Target, a DUF5959 family protein from Streptomyces: MAEPSVLDLIRLEDKQDTSSHRVAVRVLGRYAPGDLFGHDCLDAEIVMTAPGVRAVFELTLLPEDLEQWEAALEALEAGRGAHWMTSGRTPDLRVRRTEGGGFLVSVHDGPGSGVTVTVPLSHPTAGLVYRQRDLLDEVRRAYPREVAETRSGREWIRSGA

Starting design, a 71-residue minibinder: MSIYVPGISPQDYFYLVKELLELLNSDSDIIITPDEAEEAAIIALKNGISIENKEFRKEMIERIKEELKKQ

Predicted complex (target, then binder):
Amino acid sequence: MAEPSVLDLIRLEDKQDTSSHRVAVRVLGRYAPGDLFGHDCLDAEIVMTAPGVRAVFELTLLPEDLEQWEAALEALEAGRGAHWMTSGRTPDLRVRRTEGGGFLVSVHDGPGSGVTVTVPLSHPTAGLVYRQRDLLDEVRRAYPREVAETRSGREWIRSGA
Amino acid sequence: MSIYVPGISPQDYFYLVKELLELLNSDSDIIITPDEAEEAAIIALKNGISIENKEFRKEMIERIKEELKKQ
């Protein structure tokens, strides 16, 4: 099952004609399609690139993680930084603003390698933060929630029944 | 928001189930589904069974097999 194709949830990058610095979160598909547990979770990877550097960190995203990313975008739009995926079970992502209008994007792989990678974005693309909302909307359209959680358990959301 | 075990975060719960699924499928003569692994995780949490201890793994597997037979 290869539909939809790989989609970016996050794409934090410099202007293409200025540098190759980039941090992306790529959604690869549903974690457990067809099982009530995990159907709405998404397999993903964080891909960080800079001259001479490429790092890839795998993670699984829960529906709650997408909600927390939307909250992080609100903070970034307000001129603050953001810290996402803070459970300690996955790599976490931190976005800090710099005085020159740039960003520092750090990923710390606490549960895995223990490595921290920081990619500076000194020349970010125009409207960088606002473009992330379009990416989130696209992921939500491609991977709609299909399982409801109730006090008694999980059940499929039936539409058009 | 916890389905059956109050006080556990969604991420901790998810990774408990995921770890149990991997354990049971690697250390068992049965192949279980993600939904069956969730049932196993609930049993482990309610009985205080640690999946990190080898001796408790053996007990946990036997308890899970017993509960699955009731299905």
């Amino acid at each position: 099952m290869a539909e939809p194709s790989v989609l970016d949830l996050i794409r934090l990058e410099d202007k293409q004609d200025t540098s190759s610095h980039r941090v992306a979160v790529r959604v690869l598909g549903r974690y457990a399609p067809g099982d009530l547990f995990g159907h709405d979770c998404l397999d993903a990877e964080i891909v960080m690139t800079a001259p001479g550097v490429r790092a890839v960190f795998e993670l699984t995203l829960l529906p709650e993680d997408l909600e927390q990313w939307e909250a992080a975008l609100e903070a970034l739009e307000a001129g603050r930084g953001a810290h996402w995926m803070t459970s300690g079970r996955t790599p976490d992502l931190r976005v800090r603003r710099t005085e020159g209008g740039g960003f520092l994007v750090s990923v710390h792989d606490g549960p895995g390698s223990g490595v921290t990678v920081t990619v500076p974005l000194s020349h970010p693309t125009a409207g960088l933060v606002y473009r992330q909302r379009d990416l989130l909307d696209e992921v939500r359209r491609a991977y709609p929630r299909e399982v409801a959680e109730t006090r008694s358990g999980r059940e499929w959301i039936r539409s058009g029944a | 928001m916890s389905i059956y075990v109050p006080g556990i975060s969604p991420q901790d719960y998810f990774y408990l189930v995921k770890e149990l699924l991997e354990l049971l499928n690697s250390d068992s003569d049965i192949i279980i589904t993600p939904d069956e692994a969730e049932e196993a995780a609930i049993i482990a949490l309610k009985n205080g069974i640690s999946i990190e201890n080898k001796e408790f793994r053996k007990e946990m597997i036997e308890r899970i097999k017993e509960e699955l037979k009731k299905q």

The site is built largely from loops. Target Tyr31, Phe37, Cys41, Thr60 and Leu62 form a mostly nonpolar patch, and the charged target residues Asp35, Glu64, Asp65, Arg89 and Arg154 lie around it. The binder meets this surface with positions 10 to 19 of its first helix and 34 to 38 of its second. All structures and outcomes here are computational predictions, judged at the binding interface, and none is measured.

## Candidate 1: Phe14His and Val17Phe

The starting sequence is our first working design. Its Phe14 sits against the whole nonpolar patch, and its Val17 touches target Phe37. Swapped into the working design, Phe14His and Val17Phe are predicted to impair binding severely. No reliable bound structure emerges, and the pair is dropped. A polar ring at 14 or crowding at 17 could be responsible.

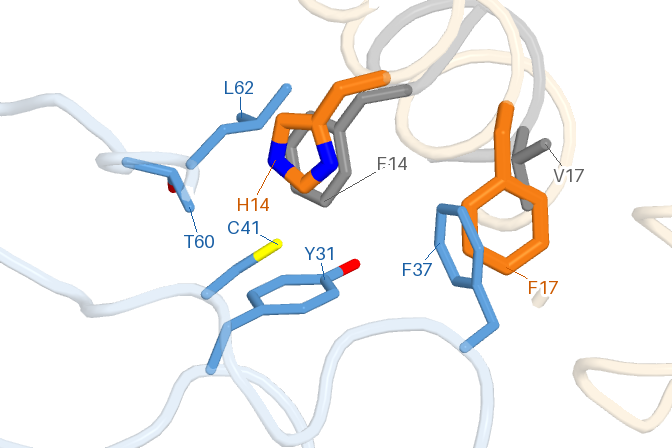
Phe14His and Val17Phe overlaid on the earlier pose, with old side chains gray, new ones orange, and target residues such as Phe37 and Leu62 blue. Throughout, dashed lines are the polar contacts of just the one model drawn; the discussion ignores those that don't recur across predictions.

## Candidate 2: Phe14Trp

Here only the binder's ring on the nonpolar patch changes. Under Phe14Trp, the interface is expected to become much weaker. The binder cannot be placed with confidence, so Phe14 stays. Tryptophan is also aromatic and hydrophobic, which suggests that size or shape is the difficulty.

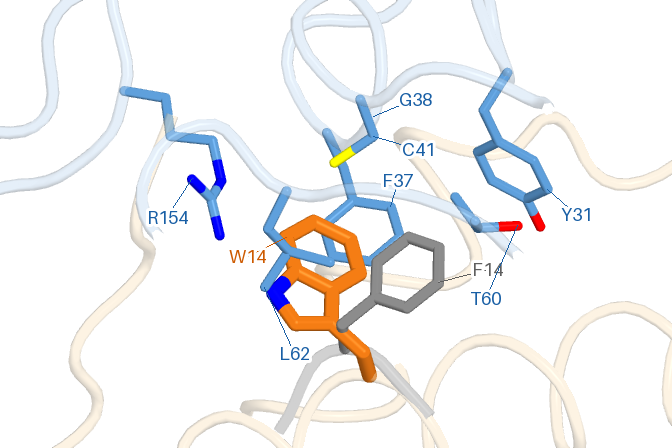
Phe14Trp overlaid on the earlier pose, among target Tyr31, Phe37 and Leu62.

## Candidate 3: Gln11Ser and Pro34Val

Binder Gln11 hydrogen bonds to target Asp65 and touches Ser87, while binder Pro34 rests on target Ala32 and Asp35. Together, Gln11Ser and Pro34Val sharply weaken predicted affinity. There is no trustworthy complex to inspect, and neither is kept. Serine may be too short to reach Asp65, or valine may fit the target loop poorly.

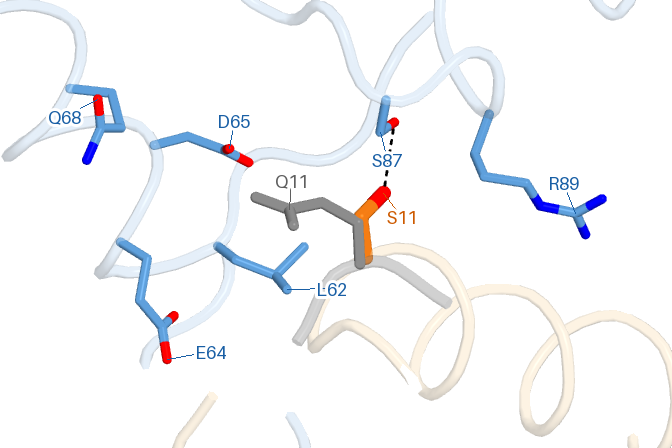
Gln11Ser near target Asp65, Ser87 and Arg89.

## Candidate 4: Glu19Asp

Glu19, on the binder's first helix, forms a salt bridge with target Arg89. With Glu19Asp present, the binder's hold is predicted to tighten. The bridge survives, and the binder's N-terminal loop gains contacts: Ile3 touches target Thr150, and Tyr4 hydrogen bonds to the backbone of target Arg154. An acid shorter by one methylene may let the binder settle differently while keeping its charge partner. Asp19 joins the working design.

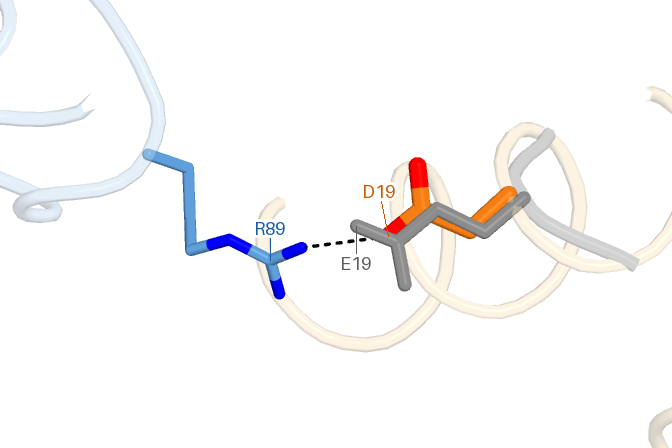
Glu19Asp beside target Arg89.

## Candidate 5: Pro34Met and Glu38Asp

On the second helix, binder Pro34 now touches target Ala32, Asp35 and Phe37. Binder Glu38 lies against target Phe37 and Arg154, forming a salt bridge with the latter. According to the model, Pro34Met with Glu38Asp likely diminishes binding greatly.

Met34 trades target Ala32 for Tyr31, and Asp38 keeps the bridge but loses its packing against Arg154. Binder Tyr13 gains target Phe37, while binder Ile3 leaves target Glu149, Thr150 and Arg151. The losses plausibly outweigh the gains, and the pair is discarded.

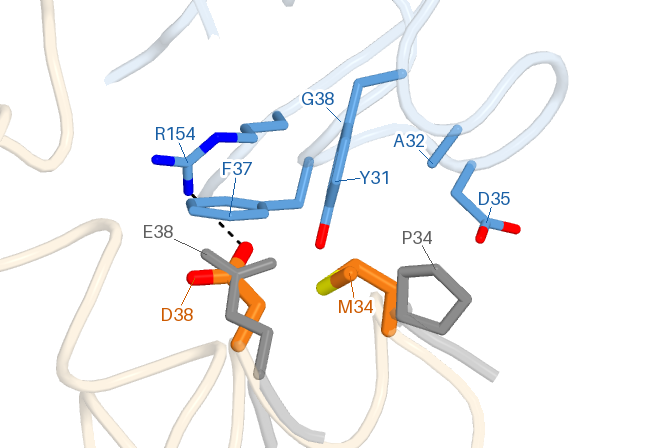
Pro34Met and Glu38Asp with target Tyr31, Phe37 and Arg154.

## Candidate 6: Lys18Arg and Asp35Thr

Binder Lys18 rests on target Tyr31. Binder Asp35 hydrogen bonds to the backbone of target Leu36 and Phe37, but sits close to the target's own Asp35. Introducing Lys18Arg and Asp35Thr boosts predicted binding.

Thr35 keeps those bonds and adds hydrogen bonds to target Asp35 through both side chain and backbone, whereas Arg18 only grazes Tyr31. Elsewhere, binder Tyr4 bonds to the backbone of target Thr150, binder Tyr13 meets target Phe37, and binder Ile3 loses target Arg151. Relief of charge repulsion is an appealing explanation, although neither mutation is tested alone. Both are carried forward.

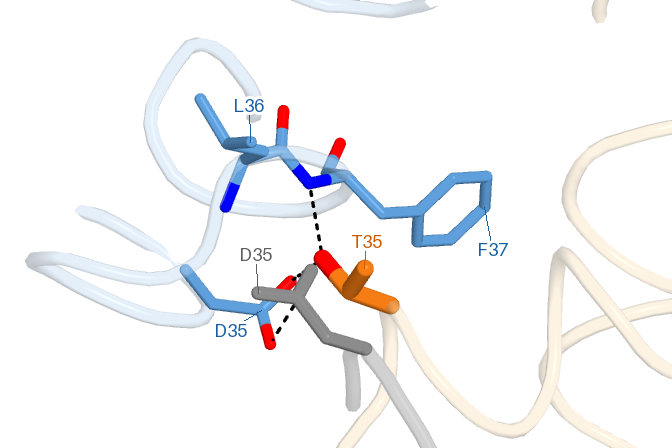
Binder Asp35Thr against target Asp35, Leu36 and Phe37.

## Candidate 7: Gln11Arg

Binder Gln11 still bonds to target Asp65 and touches Ser87. Under Gln11Arg, the modelled interface is about as strong as before. Arg11 forms a salt bridge with target Asp65, bonds to the backbone of Thr60 and lies against Leu62, Ser87, Arg89 and Thr90. Binder Tyr15 also bonds to the backbone of target Arg89. The cost of confining a flexible, charged side chain near another arginine may cancel these gains. Gln11 stays.

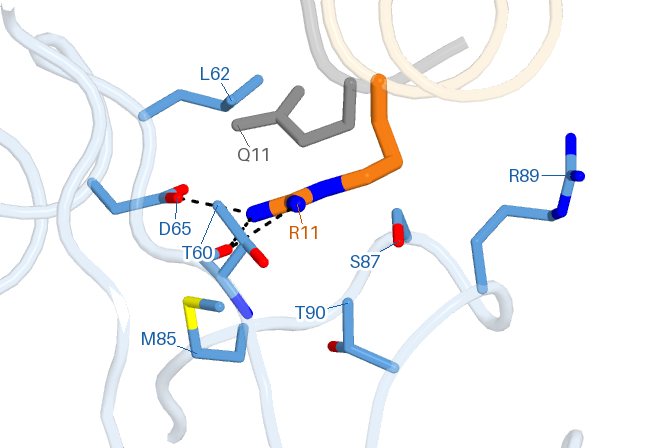
Gln11Arg among target Thr60, Asp65 and Arg89.

## Candidate 8: Pro10Ser and Gln11Arg

Binder Pro10 touches target Glu64, next to the contact between binder Gln11 and target Asp65. Combining Pro10Ser with Gln11Arg leaves predicted affinity roughly as it is. Ser10 hydrogen bonds to Glu64, and Arg11 repeats its previous contacts. Comparison with candidate 7 suggests that exchanging proline's packing for this bond is an even trade. Neither mutation is adopted here.

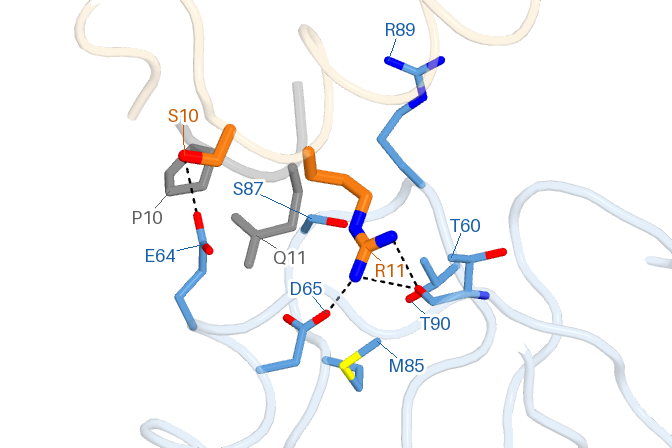
Pro10Ser and Gln11Arg with target Glu64, Asp65 and Arg89.

## Candidate 9: Met1Trp and Tyr15His

Met1, at the tip of the binder's N-terminal loop, has no lasting partner, while binder Tyr15 lies against target Arg89 and Thr90. With Met1Trp and Tyr15His present, the binder's hold is expected to loosen greatly. No dependable binding arrangement is found, and the pair is set aside. Histidine may cover Tyr15's partners poorly, but this result alone cannot assign blame.

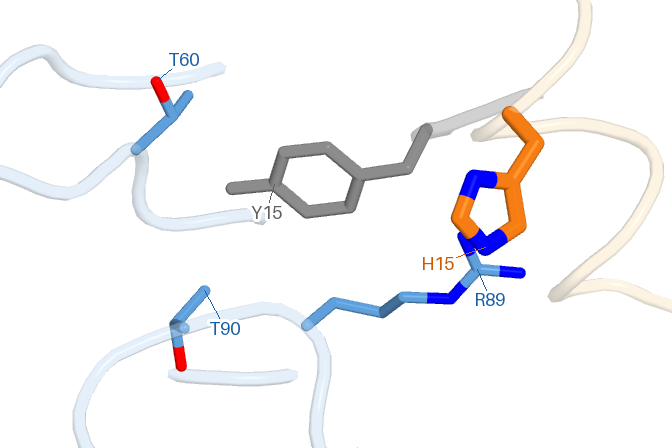
Tyr15His overlaid on the earlier pose, near target Arg89 and Thr90.

## Candidate 10: Asp12Glu

Binder Asp12 forms a salt bridge from the first helix to target Arg89. The model indicates that Asp12Glu likely reduces binding by a wide margin. Glu12 scarcely reaches Arg89, and binder Tyr4 loses its bond to target Thr150 and its hold on Gly153. As at position 19, the shorter acid is preferred, probably because the bridge depends on geometry as well as charge. Asp12 is retained.

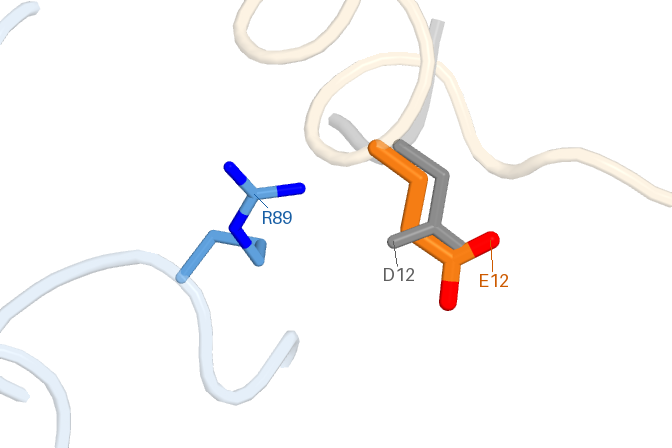
Asp12Glu beside target Arg89.

## Candidate 11: Tyr15Phe and Arg18Tyr

Binder Tyr15 covers target Arg89 and Thr90, and binder Arg18 brushes target Tyr31. Placed in the working design, Tyr15Phe and Arg18Tyr badly impair computed binding. Phe15 keeps Arg89 but loses Thr90, and Tyr18 hardly engages Tyr31. The binder shifts, and its Tyr4 lets go of target Thr150 and Gly153. Either the missing hydroxyl at 15 or the new ring at 18 could unsettle it. Both are dropped.

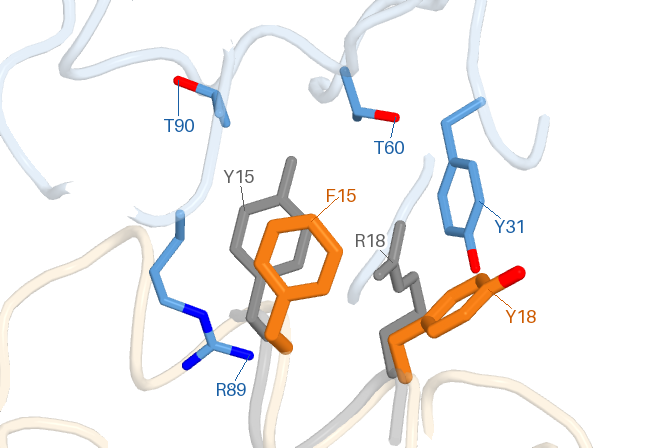
Tyr15Phe and Arg18Tyr with target Tyr31, Arg89 and Thr90.

## Candidate 12: Met1Trp and Pro10Ser

Binder Met1 makes no consistent contact, and binder Pro10 rests on target Glu64. Under Met1Trp and Pro10Ser, the interface is predicted to become stronger. Trp1 nestles against target Phe37, Cys41, Leu62, Pro63, Glu64 and Arg154, and its backbone hydrogen bonds to Glu64 and Arg154. Ser10 also bonds to Glu64.

Since Pro10Ser made little difference in candidate 8, tryptophan is the likelier source of the gain, its broad ring extending coverage of the nonpolar patch. That in turn points to Tyr15His as the trouble in candidate 9. Trp1 and Ser10 both enter the working design.

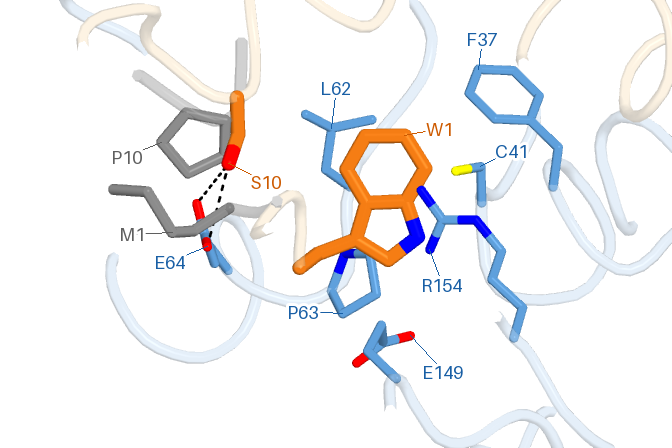
Met1Trp and Pro10Ser with target Phe37, Leu62, Glu64 and Arg154.

## Candidate 13: Tyr15Gln and Thr35Val

Binder Tyr15 contacts target Arg89 and Thr90, while binder Thr35 hydrogen bonds to target Asp35, Leu36 and Phe37. Tyr15Gln with Thr35Val weakens expected affinity drastically. The model finds no convincing complex, and neither is kept. Glutamine removes an aromatic face, and valine resembles threonine but lacks its hydroxyl, so either loss could matter.

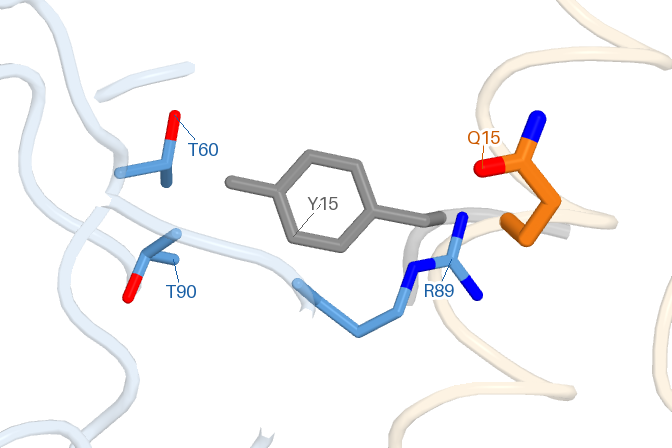
Tyr15Gln overlaid on the earlier pose, near target Thr60, Arg89 and Thr90.

## Candidate 14: Tyr4Val and Gln11Leu

Binder Tyr4 lies against target Glu149, Gly153 and Arg154 and bonds to the backbone of Thr150, Gly153 and Arg154. Binder Gln11 bonds to target Asp65 and touches Leu62, Ser87 and Arg89. Given Tyr4Val and Gln11Leu, the predicted hold loosens markedly.

Val4 has no stable contact, Leu11 retains only Leu62 and Arg89, and binder Trp1 loses its backbone bond to target Arg154. Neither new side chain can hydrogen bond, which probably contributes. The working design is unchanged.

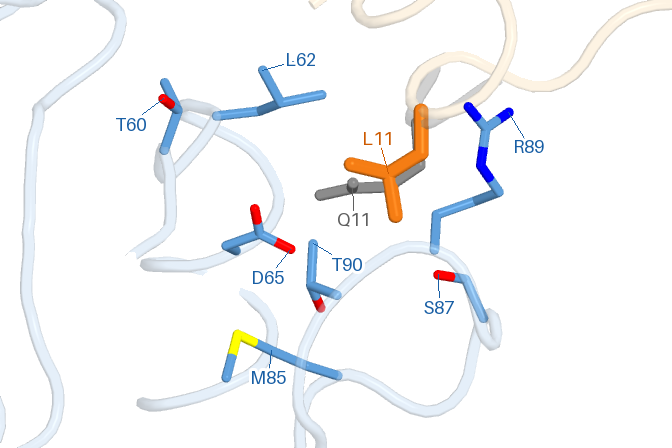
Gln11Leu among target Leu62, Asp65 and Arg89.

## Candidate 15: Phe14Tyr and Arg18Val

Binder Phe14 spans the nonpolar patch, including target Tyr31, which binder Arg18 only skims. By the model's account, Phe14Tyr with Arg18Val likely diminishes binding. Tyr14 gains a hydrogen bond to target Thr60 but loses Tyr31, which binder Pro34 now touches. Val18 remains marginal. Satisfying the hydroxyl may draw the ring from its best position, though Val18 could share the cost. The pair is not kept.

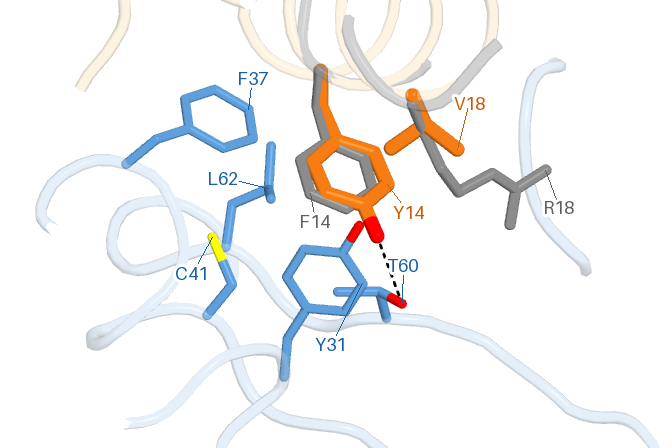
Phe14Tyr and Arg18Val with target Tyr31, Phe37 and Thr60.

## Candidate 16: Pro34His

Binder Pro34 now sits against target Asp35 and Phe37. Swapped into the working design, Pro34His impairs predicted binding. His34 keeps those partners and adds packing and a hydrogen bond with target Tyr31, while binder Trp1 bonds to the backbone of target Phe37. However, binder Thr35 loses its bonds to the backbone of target Leu36 and Phe37. Proline's rigidity may help to position its neighbour, and Pro34 stays.

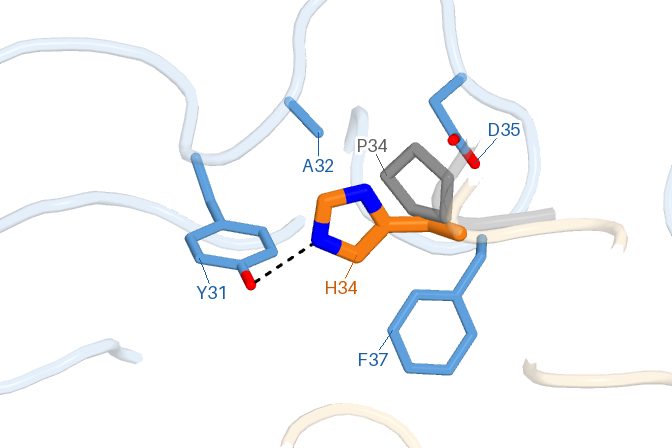
Pro34His near target Tyr31, Asp35 and Phe37.

## Candidate 17: Val17Ile and Thr35Met

Binder Val17 touches target Phe37, and binder Thr35 hydrogen bonds along the same target loop. Under Val17Ile and Thr35Met, the computed interface becomes far weaker. Ile17 still touches Phe37. Met35 leans on target Leu36, but its only remaining hydrogen bond runs from its backbone to target Asp35. Losing the hydroxyl is a plausible cause, although extra bulk at 17 cannot be excluded. Both are discarded.

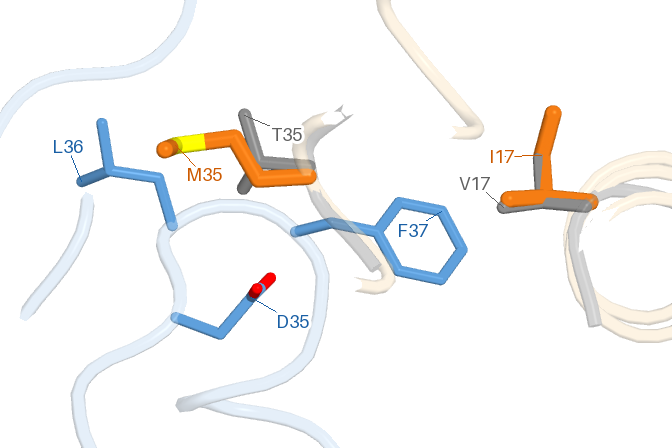
Thr35Met and Val17Ile with target Asp35, Leu36 and Phe37.

## Candidate 18: Ile3Lys and Pro34Met

Binder Ile3 rests on target Glu149, and binder Pro34 on target Asp35 and Phe37. Ile3Lys with Pro34Met lowers predicted affinity steeply. Despite their opposite charges, Lys3 makes only glancing contact with Glu149. Met34 reaches target Tyr31 and binder Trp1 bonds to the backbone of target Phe37, but binder Thr35 loses its bonds to target Asp35 and Leu36. Replacing proline may again disturb its neighbour, though the lysine's share is unknown. Neither is kept.

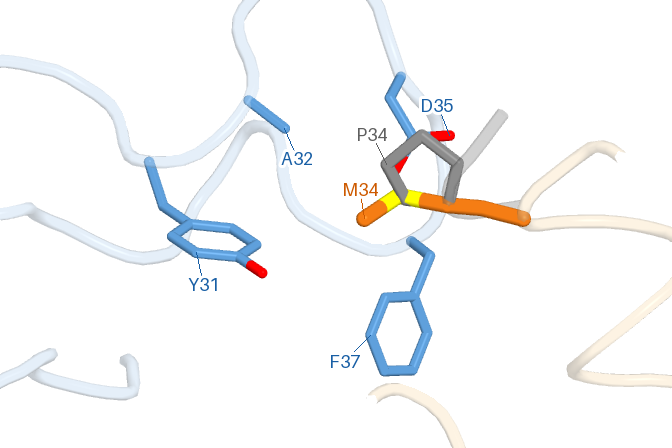
Pro34Met near target Tyr31, Asp35 and Phe37.

## Candidate 19: Phe14Ala

Binder Phe14 contacts target Tyr31, Phe37, Cys41, Thr60 and Leu62. With Phe14Ala present, the binder's hold is predicted to loosen severely. Its position on the target becomes uncertain, presumably because a methyl group cannot fill the space left by the ring. Phe14 remains.

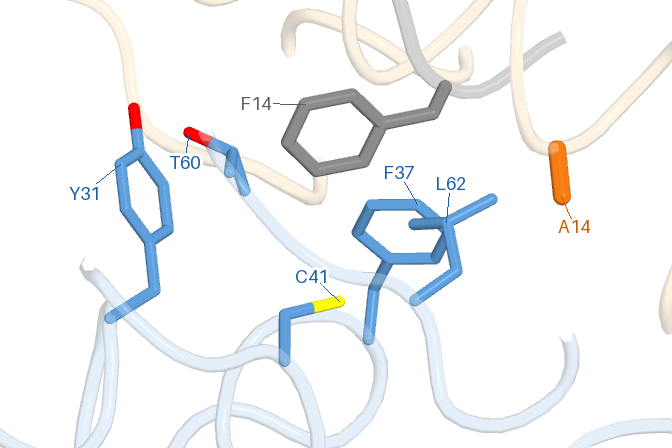
Phe14Ala with target Tyr31, Phe37, Cys41, Thr60 and Leu62.

## What this target wants

The best design is candidate 12, which carries Met1Trp, Pro10Ser, Lys18Arg, Glu19Asp and Asp35Thr. Its interface is modelled with confidence, and it is predicted to bind far better than the starting design.

Final design: WSIYVPGISSQDYFYLVRDLLELLNSDSDIIITPTEAEEAAIIALKNGISIENKEFRKEMIERIKEELKKQ

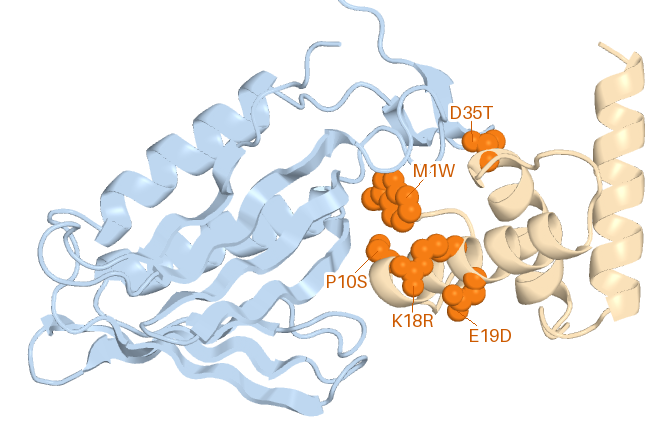
The final complex, with the target pale blue, the binder pale orange and side chains that differ from the start as orange spheres.

The predictions favor aromatic cover for the nonpolar patch, from phenylalanine at binder position 14 and tryptophan at 1, with binder Tyr13 and Val17 also meeting target Phe37. They support keeping binder Tyr4 against target residues 149 to 154 and binder Tyr15 against target Arg89 and Thr90, although both tyrosines are changed only in pairs.

Around that core, the favored side chains are polar. Aspartates at binder positions 12 and 19 suit target Arg89 better than glutamates do. Glutamine or arginine at 11 serves target Asp65, and binder Glu38 pairs with target Arg154. Proline at 34 and a small, neutral hydroxyl side chain at 35 suit the target's loop from Asp35 to Phe37.

The predictions argue against resizing Phe14, lengthening the acids beside target Arg89 or replacing Pro34, and more tentatively against an acid or a nonpolar side chain at binder position 35. They also disfavor new contacts that come at the expense of the hydrogen bonds made by binder Tyr4 and Thr35.